Mutating an antibody Fv against a Streptomyces anti-sigma factor antagonist

Our target is an anti-sigma factor antagonist from Streptomyces: MREPSSGASEEGAPVLEPVGDGVVLVRVRGNLDDWAGSAELVEALTDVAEGGGRRTVVDLSGVDFADSAGLHALLHGQRKHDKAGVSLVVAGPLSAKVRRLFEVTGTLDAFRFADDVDAAITE

Our starting binder is an antibody Fv, made of a VH and a VL chain: VH: EVQLVESGGGLVQPGGSLKLSCAASGFTFSDYFMNWVRQAPGKGLEWVARIDNKLYDYDTYYADSVKDRFTISRDDSKNTAYLQMNNLKTEDTAVYYCARLDVRESFRIDYWGQGTLVTVSS VL: QTVVTQEPSLTVSPGGTVTLTCGSSTGAVTTGGDPNWVQQKPGQAPRGLIGSTNKRVSGTPARFSGSLLGGKAALTLSGVQPEDEAEYYCLLWLITRFVFGGGTKLTVL

A model of the two together, with the target as the first chain:
Amino acid sequence: MREPSSGASEEGAPVLEPVGDGVVLVRVRGNLDDWAGSAELVEALTDVAEGGGRRTVVDLSGVDFADSAGLHALLHGQRKHDKAGVSLVVAGPLSAKVRRLFEVTGTLDAFRFADDVDAAITE
Amino acid sequence: EVQLVESGGGLVQPGGSLKLSCAASGFTFSDYFMNWVRQAPGKGLEWVARIDNKLYDYDTYYADSVKDRFTISRDDSKNTAYLQMNNLKTEDTAVYYCARLDVRESFRIDYWGQGTLVTVSS
Amino acid sequence: QTVVTQEPSLTVSPGGTVTLTCGSSTGAVTTGGDPNWVQQKPGQAPRGLIGSTNKRVSGTPARFSGSLLGGKAALTLSGVQPEDEAEYYCLLWLITRFVFGGGTKLTVL
């Protein structure tokens, strides 16, 4: 049995919430700027994609800061969802720093966005 | 102690093929991403290819200069990464290094092998 | 196609301070580019010094520090030693590939 990861791993781990009609909400808490924390997001998105629902909503509204680790996790998750035939929608509102990351890396077109979680669920 | 040992270099004619190996020891190989980087005589470093770990489905990435000719792979049960090089050209002549990419906490290329020389010449 | 640019050469006296920079042709370098710095002495294999902008690899001397400066990645050597004479490469992550800079030859005299 390994010791728990260093810091509030339970606070940093994504929260998965089935919300009906084959939709799963993945709430990301804290920042996506470290590779250990982003691995938890990769695991969560893989699990939901393999679960075979209709749609995954990735809620980034609680994320103030992200970098390469978070972006790599999201891109990988999107690819898993494409292969599984499950739609993935990134829900805002996005902070300016998070939006900027998608813009400067040229990855805005890799994802479908919604203004907020309610819009993402109903789209 | 972390060690990376490349092998498989040598002299080959243009159009030929060669397979490089990178034997790893002293760390949990399956947790890391692995890279090949080359250095032509008297020139700088050029990134060639990367392979991710199992969590990221062993995804592979290539420099444009080698795409469709080179294939990176790994066998976690043997702690070894590979670079299959096909349709070799004289401009592929270089020392080929494997390098470990730490992605457990930070994104760092931390350990390098000593390299293996590939010479592509008529 | 992205070009990563470094000073071709720099000179510093022993005990001095020097800053090497690493720029991208496509825009400012951010933490999203995961700048890495690699040292290579003549006839030797490269050695990783810093990744993730400012995170030292185990064994990297404290006189090496990494940062972002004026839209570029920067490697600062404070209290330079004669053994720091080497070539220094920066490396940027560009999503589906890495791109090395051309390297900076640091002379310590």

Numbering runs sequentially along each chain, without an antibody numbering scheme. Nothing here is measured: every structure and every outcome is a computed prediction.

Let's look at the site, which is largely helical. In the starting model, VH gathers aromatic and aliphatic side chains around target W35, A39, V42 and H72, while VH D57 and D59 form salt bridges with target K80 and R79. VL reaches target S68, H72 and T105. We compare each candidate with the baseline, meaning the best design so far.

1. We begin with VH R104K, in CDR-H3, and predicted affinity falls sharply. In the baseline, the arginine's backbone hydrogen-bonds to the backbone of target A36. With lysine, the Fv cannot be placed reliably on the target. Lysine keeps both the positive charge and the backbone groups, so that bond does not explain the loss. We keep arginine.

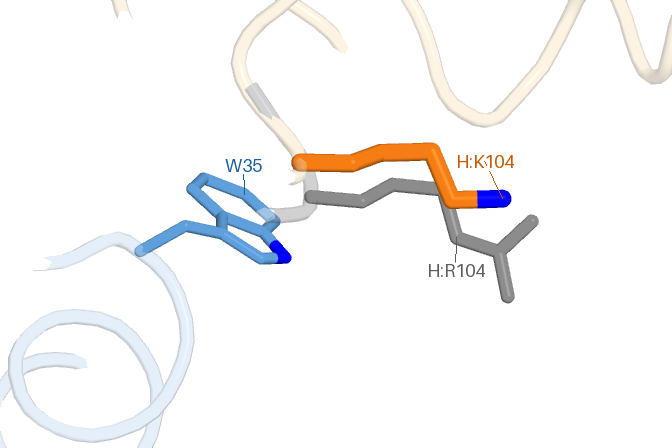
VH R104K is shown beside target W35, with the old side chain gray, the new one orange and target residues blue, as in every close-up. The close-ups each come from a single predicted structure, whose polar contacts are dashed; the text counts only contacts that most of the models share.

2. This candidate pairs VH E105D in CDR-H3 with VL I95V in CDR-L3. Computed binding is about the same. Each side chain loses a carbon but keeps its character. The glutamate grazes target W35, and the aspartate grazes target D33, D34 and W35. The valine retains isoleucine's contact with target T105 and adds target T107. Elsewhere, VH F107 trades target W35 for S68 and H72, VH F33 leaves target W35, and the backbone bond to target A36 disappears. The rearrangement brings no net gain, so neither mutation is kept.

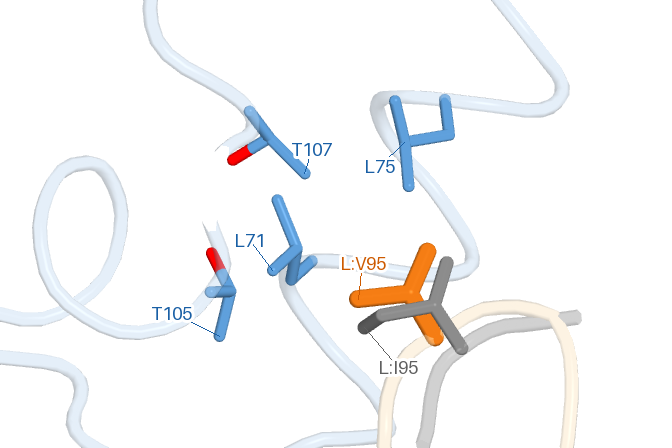
VL I95V is shown with target L71, L75, T105 and T107.

3. VL T96F, in CDR-L3, is computed to be highly unfavorable. The threonine has no consistent contact with the target, and the phenylalanine version yields no trustworthy complex. Perhaps the large ring crowds its neighbors or reshapes the loop, but the contacts cannot tell us. The baseline stands.

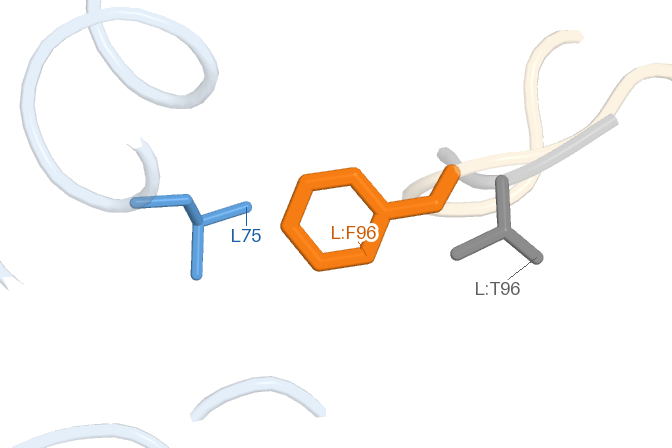
VL T96F is shown near target L75.

4. With VH D52E in CDR-H2 and VL D34A in CDR-L1, predicted affinity holds roughly level. The longer acid still hydrogen-bonds to target H72, whereas alanine gives up the aspartate's hydrogen bond to target S68 and only brushes it. VL T30 picks up target V104, VL I95 shifts from target T105 to L75, and the backbone bond to target A36 is lost. These changes may offset one another, or each may matter little. We carry neither mutation forward.

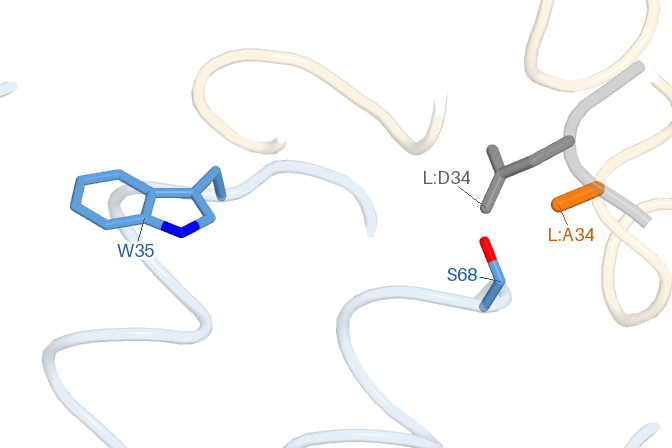
VL D34A is shown with target W35 and S68.

5. Next is VL I95S, in CDR-L3, and predicted binding is much weaker. Isoleucine rests against target T105, while serine leaves the binding geometry too uncertain to read. Recall that valine is tolerated here in candidate 2. A reasonable inference is that this position needs a branched, nonpolar surface, which a small polar serine cannot supply. We set it aside.

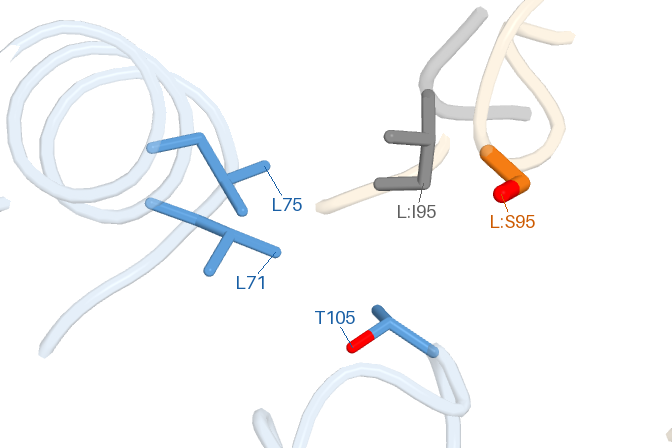
VL I95S is laid onto the baseline's pose, with target L71, L75 and T105.

6. We combine VH Y56Q in CDR-H2 with VL G32W in CDR-L1, and computed binding goes down steeply. In the baseline, the tyrosine lies across target V42, H72 and H76, and the glycine skims target D67, S68 and L101. No dependable arrangement emerges for the candidate. Removing a broad aromatic face could cost packing, and putting tryptophan in place of glycine could cause crowding, but we cannot separate the two. Both are dropped.

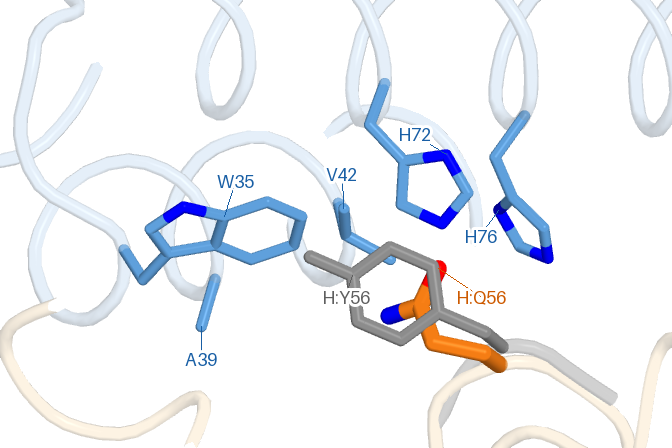
VH Y56Q is overlaid on the baseline's pose, with target W35, A39, V42, H72 and H76.

7. Now VH F107Y, in CDR-H3: predicted affinity rises. Phenylalanine sits against target W35, whereas tyrosine sits against target A69. Other contacts move too. VH Y56 gains target A73, and VL G32 now hydrogen-bonds through its backbone to target S68, including to that residue's backbone. Meanwhile VH F33 leaves target W35, and the bonds from VH R104 to target A36 and from VL D34 to target S68 go. The added hydroxyl has no evident hydrogen-bond partner on the target, so the benefit may come from how the Fv settles. This becomes the baseline.

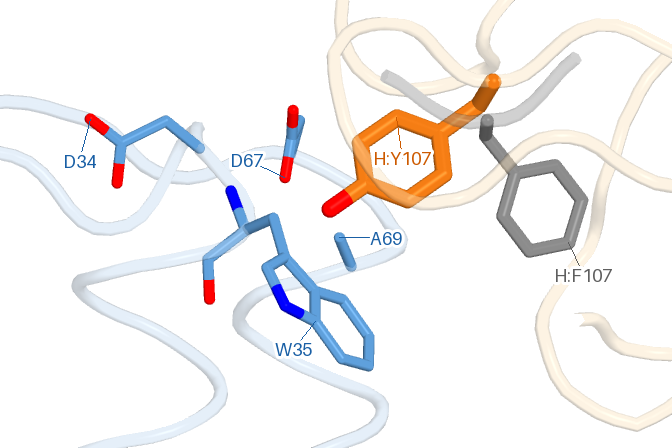
VH F107Y is shown among target D34, W35, D67 and A69.

8. For VL W93D/I95V, both in CDR-L3, predicted binding is stronger. Aspartate keeps tryptophan's backbone hydrogen bond and packing with target S68, but gives up target A69 and H72. Valine covers the same target residues as isoleucine: S68, L71, H72 and T105. New hydrogen bonds link VH D59 to target H76, framework VH Y61 to target H72, and the VL T26 backbone to target R100. Less bulk in this loop may let other parts of the Fv approach, though neither mutation is tested alone and the credit belongs to the pair. Both join the baseline.

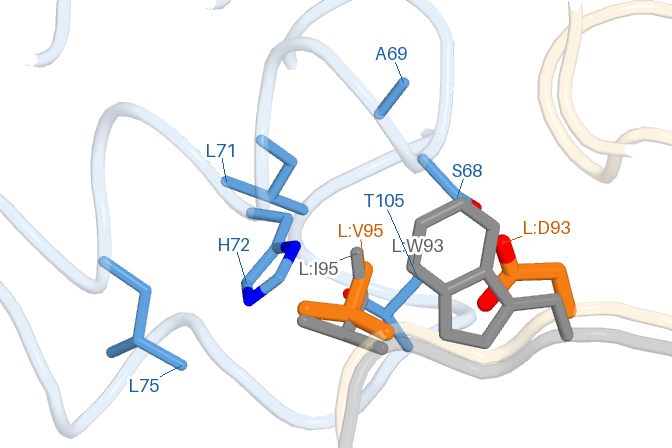
VL W93D/I95V is shown with target S68, A69, L71, H72, L75 and T105.

9. VH F33D/L55I, in CDR-H1 and CDR-H2 respectively, is computed to be strongly unfavorable. The phenylalanine presses against target H72, which aspartate hardly reaches. The leucine nestles among target W35, A39 and V42, while isoleucine makes only glancing contact with target V42 and H76. VH Y56 also loses target W35, although VL L94 gains target T105. Lost nonpolar packing is the likely cost, and either mutation could be responsible: even isoleucine, the same size as leucine, branches differently. We retain neither.

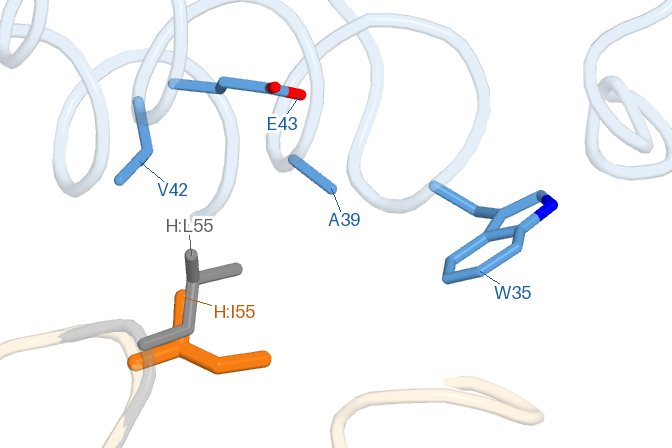
VH L55I is shown with target W35, A39, V42 and E43.

10. In CDR-L1 we try VL G32Y/D34E, and predicted affinity falls a long way. Tyrosine adds packing against target L101 and keeps a backbone hydrogen bond to target S68, but the glycine's backbone-to-backbone bond is gone. Glutamate, like the aspartate before it, puts a negative charge near target D67, and it no longer packs against that residue. VH F33 regains target W35. Added bulk plausibly spoils the close approach of the backbones, though the acid may contribute too. The baseline is unchanged.

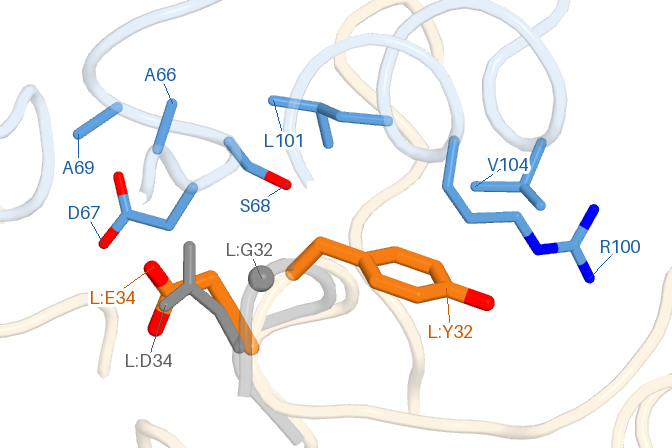
VL G32Y/D34E is shown with target A66, D67, S68, A69, R100, L101 and V104.

11. With VH D59W, in CDR-H2, computed binding goes down markedly. The aspartate hydrogen-bonds to target H76 and forms a salt bridge with target R79. Tryptophan lies against that arginine but makes neither polar interaction, and VH L55 loses target W35. This basic patch seems better served by a compact acid than by a large ring, so aspartate stays.

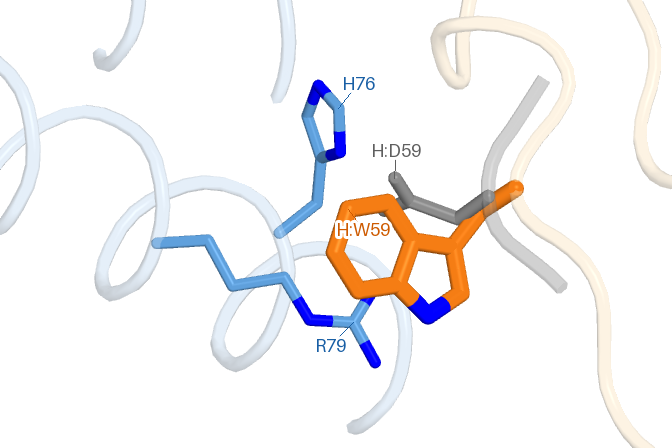
VH D59W is shown beside target H76 and R79.

12. VL T31E, in CDR-L1, leaves predicted binding essentially unchanged. Threonine and glutamate both lean on target F65, and the new charge forms no salt bridge. The contact apparently accepts either side chain, and we stay with threonine.

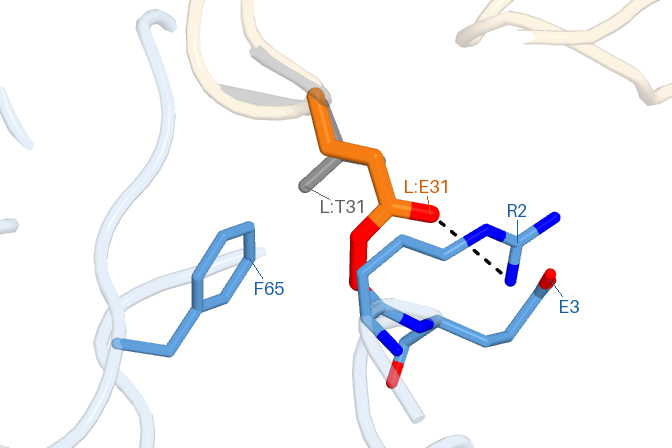
VL T31E is shown with target R2, E3 and F65.

13. We turn to VH N53I, in CDR-H2, and computed binding goes up. Both asparagine and isoleucine only graze target W35, so their direct contacts do not explain the gain. What changes is that VH R104 now packs against that tryptophan. The nonpolar side chain may help arrange the loops around it. We take this mutation into the baseline.

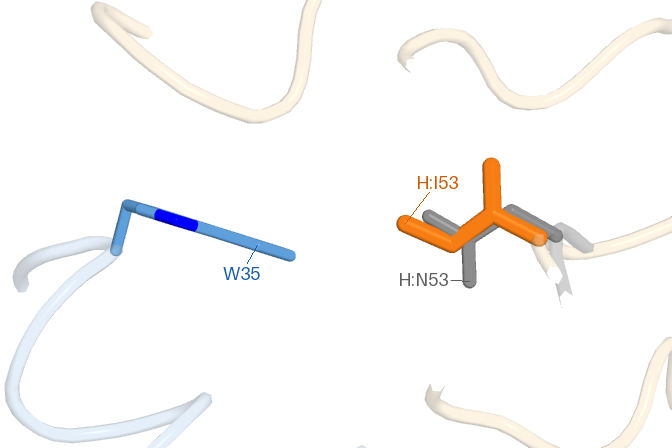
VH N53I is shown near target W35.

14. For VH R104Y, in CDR-H3, predicted affinity stays about where it is. Tyrosine lies against target W35 just as arginine does, and VL V95 adds a contact with target T107. Arginine and tyrosine both offer a flat group suited to a tryptophan ring. Lysine lacks one, which might bear on candidate 1, although that baseline does not have this packing. We keep arginine.

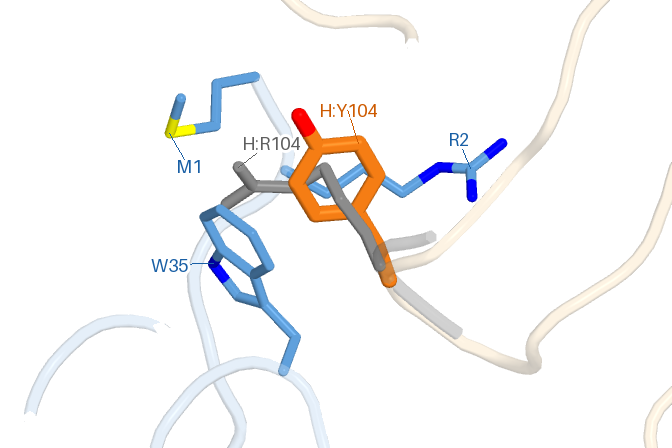
VH R104Y is shown with target M1, R2 and W35.

The best design overall is candidate 13, which carries VH N53I/F107Y and VL W93D/I95V: VH: EVQLVESGGGLVQPGGSLKLSCAASGFTFSDYFMNWVRQAPGKGLEWVARIDIKLYDYDTYYADSVKDRFTISRDDSKNTAYLQMNNLKTEDTAVYYCARLDVRESYRIDYWGQGTLVTVSS VL: QTVVTQEPSLTVSPGGTVTLTCGSSTGAVTTGGDPNWVQQKPGQAPRGLIGSTNKRVSGTPARFSGSLLGGKAALTLSGVQPEDEAEYYCLLDLVTRFVFGGGTKLTVL

Its predicted binding is much stronger than that of the starting Fv, and its interface is modelled with confidence.

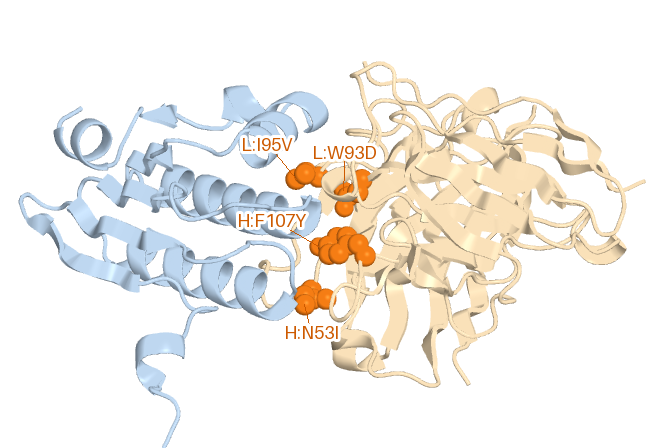
The whole final complex is shown with the target pale blue, the binder pale orange, and the side chains of VH N53I/F107Y and VL W93D/I95V as orange spheres.

So what does this target want from a binder? On its helical face, the predictions favor aromatic and nonpolar packing. VH L55 and Y56 together cover target W35, A39, V42, H72 and H76, and VH F33 meets target H72. VH V103 and R104 also lie against target W35, with tyrosine an acceptable substitute for the arginine. Isoleucine is favored nearby at VH 53, and tyrosine at VH 107, against target A69.

Around the histidines and the basic patch, the predictions favor polar partners. VH R50, D52 and Y61 hydrogen-bond to target H72, and VH Y61 also bonds to target R79. VH D59 bonds to target H76, while VH D57 pairs with target K80. Of these, VH R50, D57 and Y61 are never mutated, so their roles rest on modelled contacts alone.

On the VL side, the predictions favor compact residues around target S68: glycine at VL 32 for backbone hydrogen bonding, and aspartate at VL 93 together with a branched, nonpolar valine at VL 95. They argue against VH R104K, VH D59W, VL I95S and VL T96F. With less certainty, because those mutations come in pairs, they also argue against removing the rings at VH 33 and 56 or placing a bulky one at VL 32.